Q: A proline stands beside a phenylalanine in a loop of the target, a DUF1905 domain-containing protein from Hymenobacter. How does a 76-residue minibinder meet that loop?

The target sequence: MESFQAEQKFEAVIEADSADGGLFVAVPFSVQEMYGTKGKLPVQTTLDGFPYRTTLAPLGDGHHGLPVPREVRRALGKTVGDTLRVALRHAPEVHVVTLPPDLAGALDAAPAARTFFETLPRPDQRDYVRWLDGAKTTEGRTQRLATTIQRLRNGQKRA

The starting binder: GYSLRFAVKDGRLIGYVLRDGEVVEVIEQPKAKTLREYRNAMFAILDEVKKKYPLSQEAFQKAVASYVRVVKEALQ

The predicted pose of the binder on its target:
Amino acid sequence: MESFQAEQKFEAVIEADSADGGLFVAVPFSVQEMYGTKGKLPVQTTLDGFPYRTTLAPLGDGHHGLPVPREVRRALGKTVGDTLRVALRHAPEVHVVTLPPDLAGALDAAPAARTFFETLPRPDQRDYVRWLDGAKTTEGRTQRLATTIQRLRNGQKRA
Amino acid sequence: GYSLRFAVKDGRLIGYVLRDGEVVEVIEQPKAKTLREYRNAMFAILDEVKKKYPLSQEAFQKAVASYVRVVKEALQ
């Protein structure tokens, strides 16, 4: 089965990592058998319909966990012992996207735009960042930032 | 086709493998006290069942959903 064609859906209970108290859900299938890696696996997910991109991490026993950070838990009103409905698929992007502070701040002020931005594949996220960074003036950058937020609110990647 | 349902009895996770509504195997795990212990028991049952029986993706999803329900009840 090809990893890029398969979306995996499952229910899971939120657990706490005994080492650091971080919350996660266990992935009920073998990531190694399905995707060929014992290590980390980048994924696009929804958690109770909330879009969330992350990396599956080994649990140390041949299985993997999906981290559930505080921002996601607060958005869902959930904690240790609660159930999540997970949909996930492999997202084989190797790019790390570092958000400039002005974009991060604007996204914090615009939750709908932030939610859509977080669903974008990393190359599309990088397209916005690179476009912003390509502005030659402060005024140009400010205009591109406003345009970025408007397009993200409309569910659009950079055009 | 094959399906798998979970139950908890006396702190033990039990997997029932069914073919067309009839139980063909019962897989019992040791007593568990914590969510981590129940999760490991579920993995053991899923691994054994996957080796022996052709579960569809839908049957696997339903099995995991049944596990979530019974373990949540057992730990409350």

A: All structures and outcomes here come from a structural model, so they are plausible predictions that no measurement has verified. Two binder helices face the site. Binder Phe43 in the first, with Phe60 and Val64 in the second, surrounds that proline, target Pro28. Binder Leu35, Arg39 and Val68 rest against the neighbouring strands.

Q: What does the first trial, binder lysine 50 to glutamine, do?

A: Predicted binding is sharply reduced. Lys50, in the first helix, forms a salt bridge with target Glu33. Glutamine is shorter and uncharged, so it cannot make that pairing, but the variant has no reliable placement on the target and the cause stays uncertain.

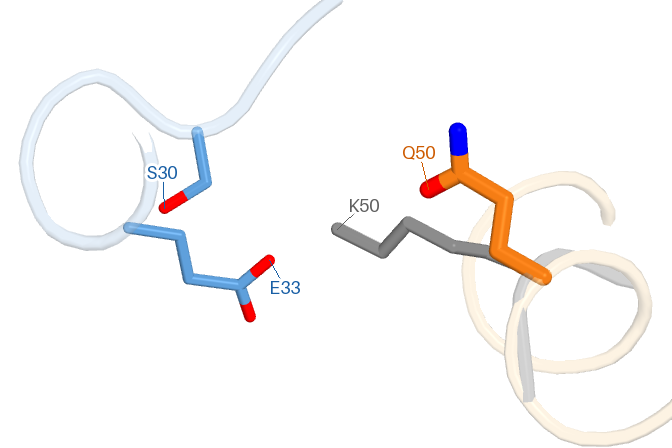
Lysine 50 to glutamine, overlaid on the earlier pose, with the old side chain gray, the new one orange, and target Ser30 and Glu33 blue. In every panel, a dashed line is a polar contact in that particular model; the description keeps to bonds found in a majority of the models.

Q: And binder arginine 39 to tyrosine?

A: The modelled interface deteriorates badly. From the first helix, Arg39 lies against target Glu15 and Ala26 and forms salt bridges with Glu15 and Asp61. No dependable pose emerges with tyrosine; a neutral, rigid ring probably suits this acidic patch poorly.

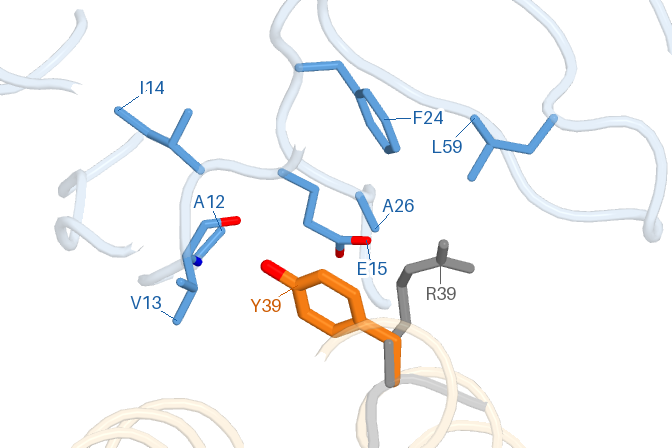
Arginine 39 to tyrosine, overlaid on the earlier pose near target Glu15, Phe24 and Ala26.

Q: What about three binder mutations together: leucine 35 to aspartate, asparagine 40 to serine and aspartate 47 to leucine?

A: Predicted binding is greatly reduced, with no clear docking. Leu35 sits against target Val13 and Glu15, while binder Asn40 and Asp47 only graze target Asp61 and His63, respectively. An aspartate might repel Glu15, but the three effects cannot be separated.

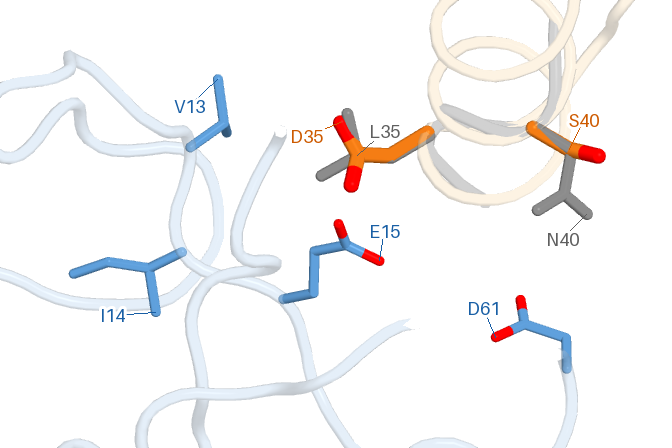
Leucine 35 to aspartate and asparagine 40 to serine, overlaid on the earlier pose near target Val13, Glu15 and Asp61.

Q: In the binder's second helix, how does phenylalanine 60 to valine fare?

A: The modelled interface deteriorates. The Phe60 ring covers target Pro28 and Phe29. Valine is presumably too short to do the same, though its placement is uncertain.

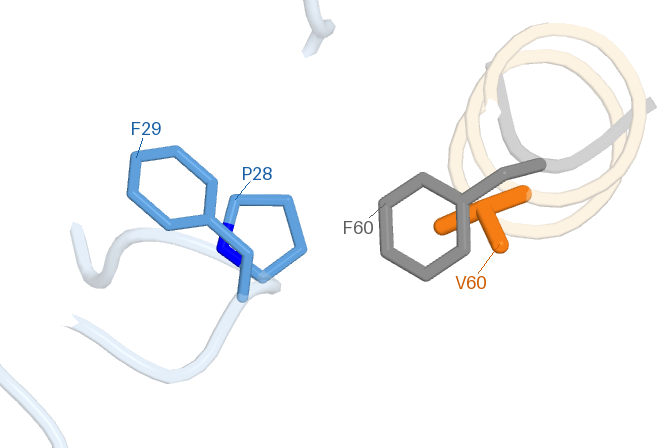
Phenylalanine 60 to valine, beside target Pro28 and Phe29.

Q: Suppose the binder combines arginine 39 to phenylalanine, glutamine 57 to methionine and lysine 72 to tyrosine?

A: Predicted binding is strongly reduced, and the pose is unresolved. The mutations remove Arg39's charge and the Gln57 amide, at a position that hydrogen-bonds to the backbone of target Glu7. Binder Lys72 only brushes target Gly81 and Thr83. The result echoes the earlier aromatic at position 39 without isolating it.

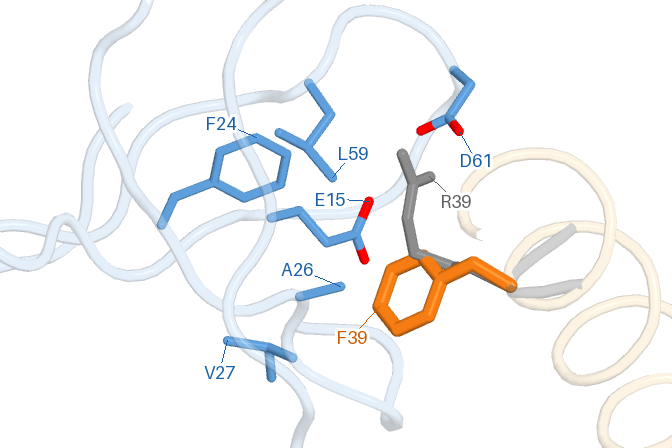
Arginine 39 to phenylalanine, overlaid on the earlier pose near target Glu15, Ala26 and Asp61.

Q: What happens with binder phenylalanine 60 to isoleucine?

A: The modelled interface deteriorates severely, leaving no trustworthy pose. Isoleucine is hydrophobic too, so the fit against target Pro28 and Phe29 may depend on the flat shape of the ring.

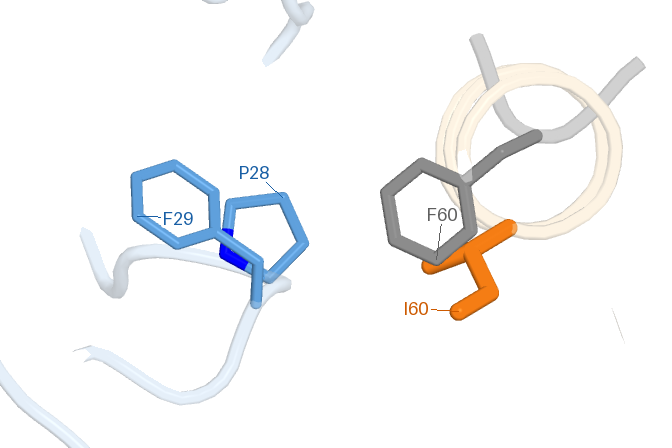
Phenylalanine 60 to isoleucine, with target Pro28 and Phe29.

Q: And binder lysine 72 to serine, alone?

A: Predicted binding is heavily reduced, and the binder cannot be placed reliably. Lys72, in the second helix, makes only glancing contact with target Gly81 and Thr83, which does not explain so large an effect.

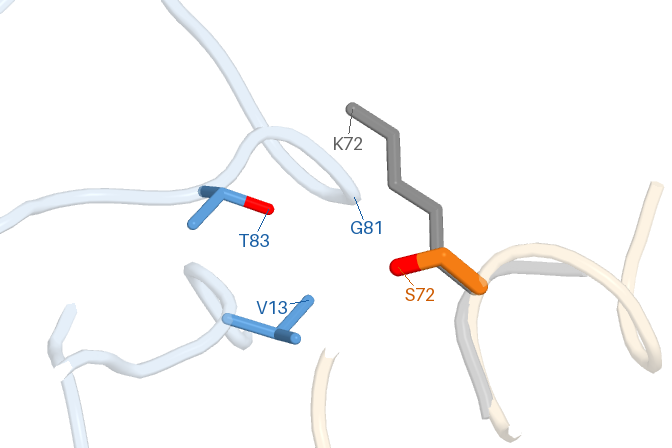
Lysine 72 to serine, overlaid on the earlier pose near target Val13, Gly81 and Thr83.

Q: What comes of binder lysine 50 to glutamate?

A: Predicted binding is reduced, with the pose again uncertain. Glutamate cannot keep the salt bridge to target Glu33 and might repel it. Yet neutral glutamine does more harm, so charge alone does not account for this position.

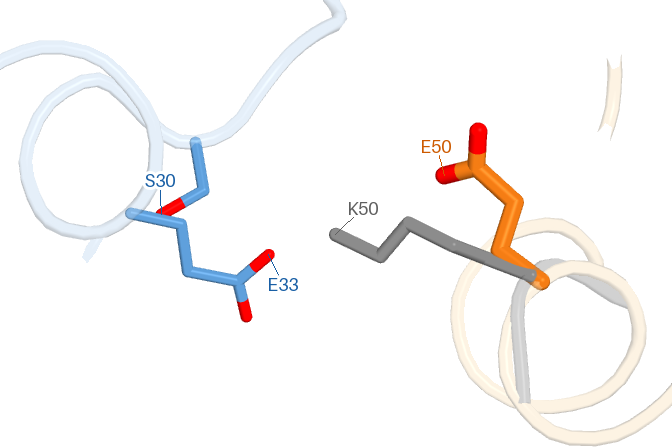
Lysine 50 to glutamate, overlaid on the earlier pose near target Ser30 and Glu33.

Q: How about binder valine 68 to arginine?

A: The modelled interface deteriorates greatly. Val68, in the second helix, nestles against target Glu11, Ala12, Val13 and Thr83. Arginine yields no convincing pose, perhaps because its charged tip is hard to accommodate on this partly nonpolar strand surface.

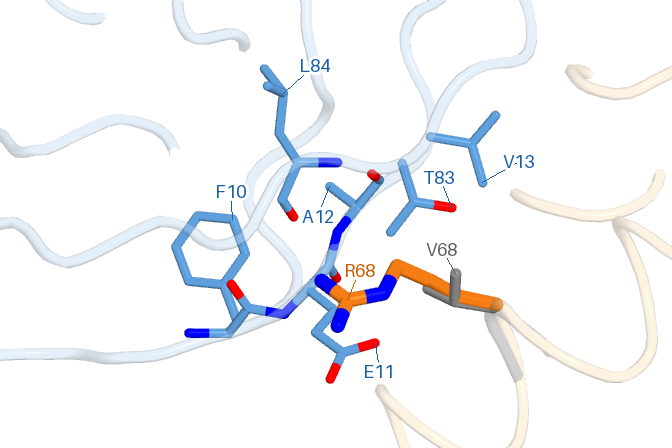
Valine 68 to arginine, overlaid on the earlier pose near target Glu11, Ala12, Val13 and Thr83.

Q: What does binder phenylalanine 60 to methionine give?

A: Predicted binding is reduced, and the docking is unclear. Methionine has length, but its flexible chain probably offers target Pro28 and Phe29 less surface than a ring. The starting design is still the current lead.

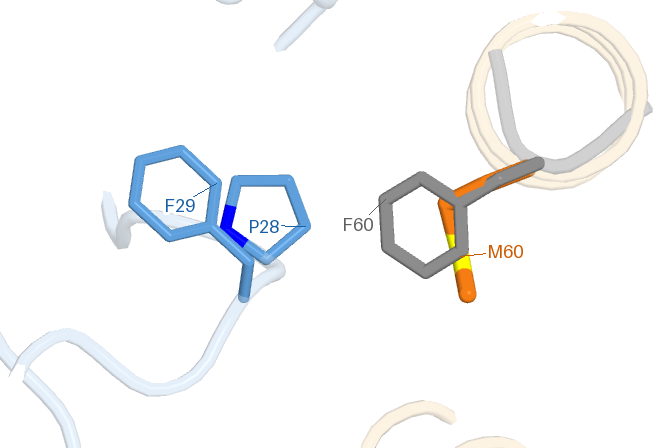
Phenylalanine 60 to methionine, next to target Pro28 and Phe29.

Q: And its neighbour, binder glutamine 61 to tyrosine?

A: The modelled interface improves, and this variant becomes the current lead. Gln61 leans on target Lys9, whereas tyrosine hydrogen-bonds to target Gln8 and lies against Phe10 and Phe29. A ring tipped with a hydroxyl seems to suit this mix of aromatic and polar neighbours.

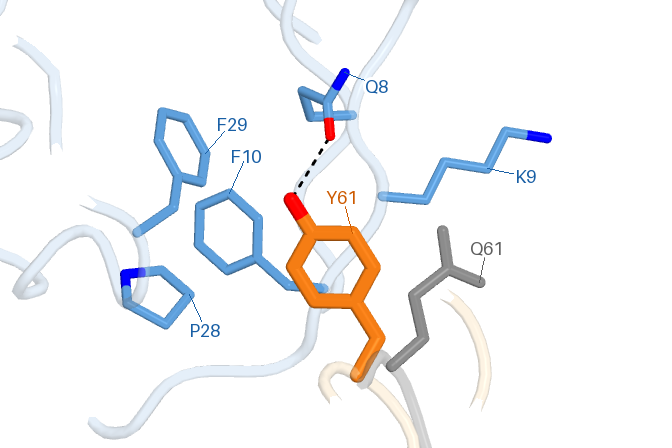
Glutamine 61 to tyrosine, among target Gln8, Lys9, Phe10 and Phe29.

Q: With Tyr61 in place, what does binder valine 68 to tryptophan do?

A: Predicted binding is improved, so the current lead now carries Tyr61 and Trp68. Tryptophan keeps valine's contacts with target Ala12 and Val13, gives up Thr83, reaches Glu15 and hydrogen-bonds to the backbone of Glu11. Its broad ring and NH donor plausibly match an exposed strand.

Other contacts shift too. Binder Met42 and Leu46 now touch target Pro28, while binder Asp47 comes near the like charge of target Glu33. Binder Leu35 leaves target Val13, and the salt bridges from binder Arg39 to target Asp61 and binder Lys50 to target Glu33 are lost.

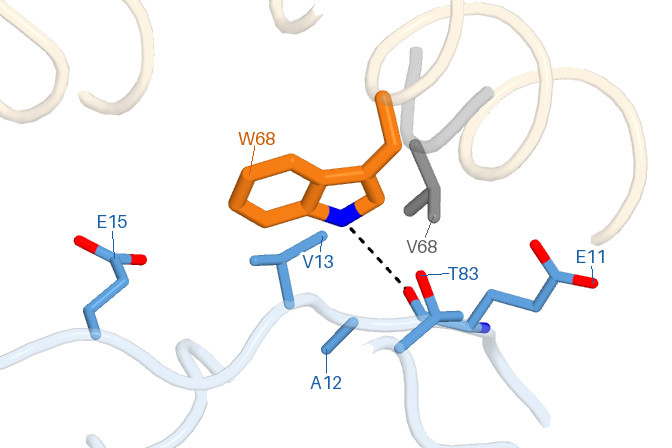
Valine 68 to tryptophan, with target Glu11, Ala12, Val13 and Glu15.

Q: What follows from binder lysine 72 to alanine?

A: The modelled interface deteriorates sharply, with no settled pose. In the current lead, Lys72 rests on target Val13 and hydrogen-bonds to Thr83. Alanine, like serine earlier, is short, which suggests that reach matters here.

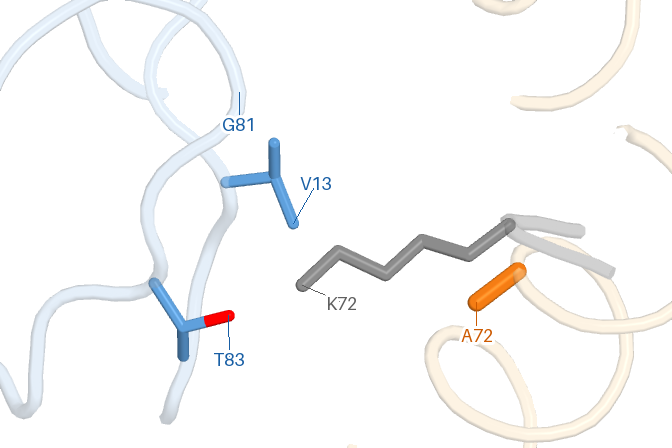
Lysine 72 to alanine, near target Val13, Gly81 and Thr83.

Q: And binder phenylalanine 60 to leucine?

A: Predicted binding is greatly reduced. Where phenylalanine covers target Pro28 and Phe29, leucine makes no lasting contact with the target. Together with valine, isoleucine and methionine, it suggests that hydrophobicity without the ring is not enough.

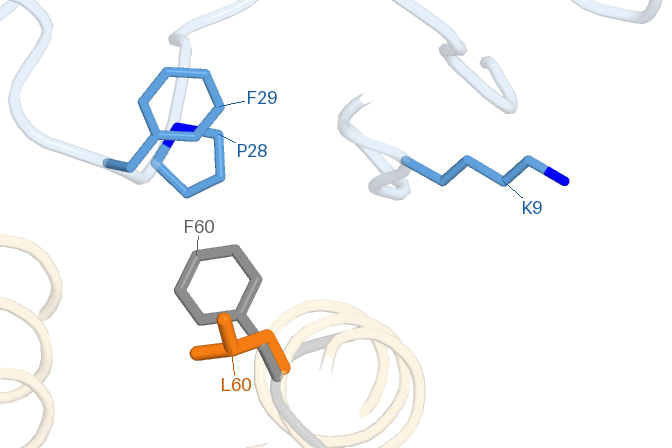
Phenylalanine 60 to leucine, with target Lys9, Pro28 and Phe29.

Q: How does the binder respond to phenylalanine 43 to tyrosine, leucine 46 to arginine and tyrosine 61 to glycine?

A: The modelled interface deteriorates severely, and no reliable arrangement appears. Phe43 fits against target Ala26, Pro28 and His63, and binder Leu46 also meets that proline. Binder Tyr61 by now lies along target Lys9, Phe10 and Glu11, hydrogen-bonding to the last. Losing that ring or adding polarity near the proline could each contribute.

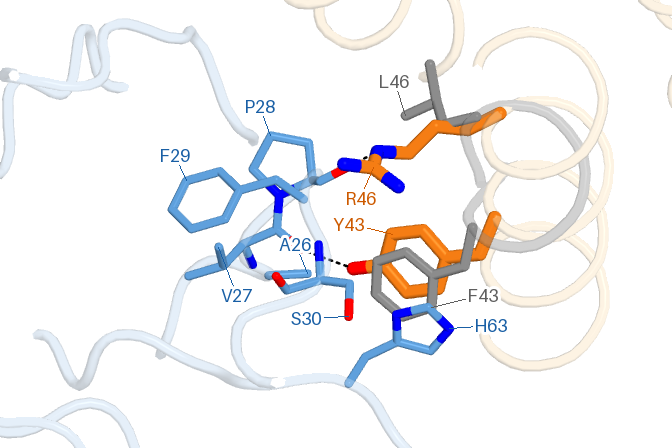
Phenylalanine 43 to tyrosine and leucine 46 to arginine, around target Ala26, Pro28 and His63.

Q: What about binder leucine 35 to asparagine?

A: Predicted binding is strongly reduced. Leucine presses against target Glu15, which asparagine scarcely reaches. Glutamate has a nonpolar stem, and leucine probably covers it better than a small polar amide can.

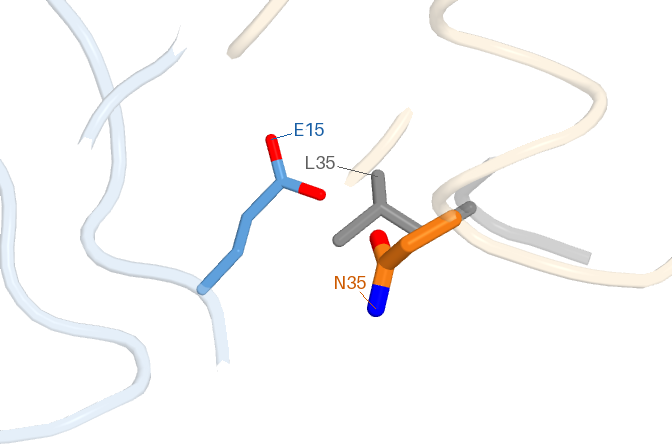
Leucine 35 to asparagine, beside target Glu15.

Q: What is the effect of binder glycine 1 to serine?

A: Predicted binding is essentially unchanged. Neither residue keeps contact with the target from this terminal loop, and the current lead retains glycine.

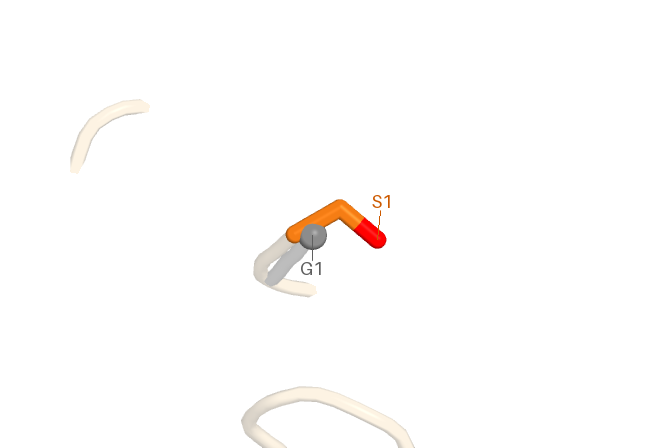
Glycine 1 to serine, with no target residue close enough to draw.

Q: And tyrosine 61 to glutamate, tryptophan 68 to valine and glutamate 73 to alanine, all in the binder's second helix?

A: The modelled interface deteriorates badly, leaving the placement in doubt. Both rings that hydrogen-bond to target Glu11 disappear, and the new glutamate may repel it. Binder Glu73 has no persistent target contact, but no single mutation can be blamed.

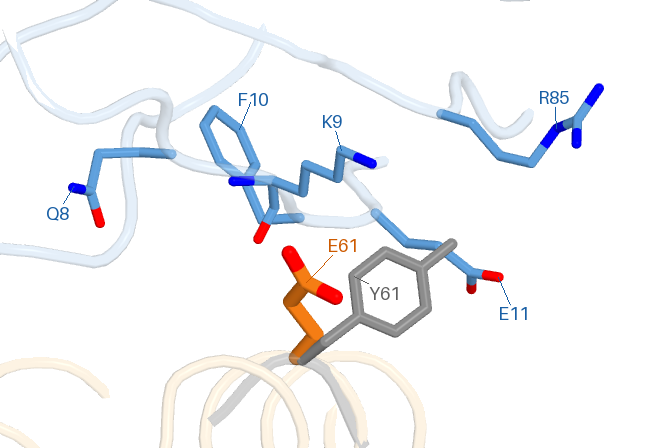
Tyrosine 61 to glutamate, overlaid on the earlier pose near target Lys9, Phe10 and Glu11.

Q: What about binder arginine 36 to lysine, leucine 46 to asparagine and alanine 59 to serine?

A: Predicted binding is improved, and all three mutations join the current lead. Leu46 simply rests on target Pro28, whereas Asn46 hydrogen-bonds to its backbone. Binder Asp47 also no longer sits close to target Glu33. Binder positions 36 and 59 have no stable target contact before or after. The new bond and eased repulsion are plausible reasons, though no mutation is tested alone.

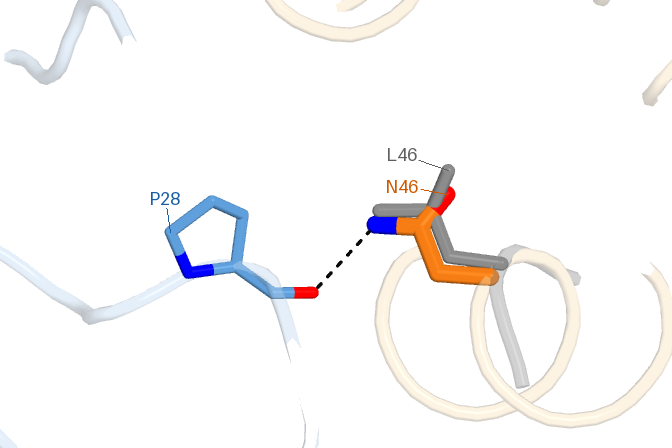
Leucine 46 to asparagine, beside target Pro28.

Q: Which design is best overall?

A: That one, with predicted binding greatly improved over the start and a confidently modelled interface. It carries Lys36, Asn46, Ser59, Tyr61 and Trp68.

Its sequence: GYSLRFAVKDGRLIGYVLRDGEVVEVIEQPKAKTLKEYRNAMFAINDEVKKKYPLSQESFYKAVASYWRVVKEALQ

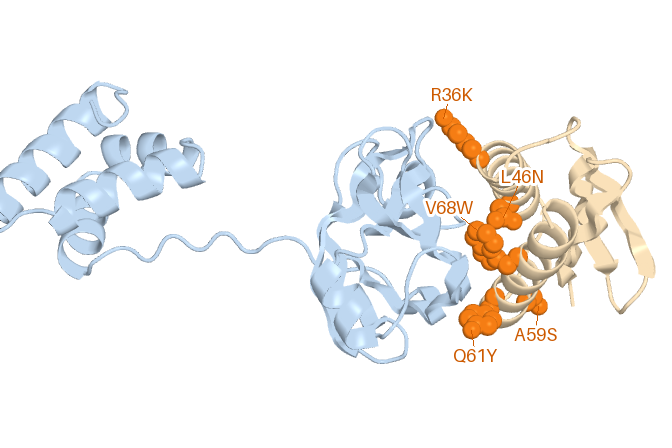
The whole final complex, with the target pale blue, the binder pale orange and side chains that differ from the start as orange spheres.

Q: So what does this target want from a binder?

A: The predictions favor enclosing target Pro28 with binder Met42, Phe43, Phe60 and Val64, with Asn46 offering a hydrogen bond to its backbone. Along the target's strands, they favor aromatics that also hydrogen-bond, binder Tyr61 and Trp68. Around these, the favored design sets binder Leu35 and positively charged Arg39 against target Glu15, and keeps long lysines at 50 and 72, reaching target Phe29 and Thr83, respectively.

The predictions argue against nonaromatic replacements at binder position 60, an aromatic at 39, small polar residues at 35, short side chains at 72, glutamine or glutamate at 50, and arginine at 68.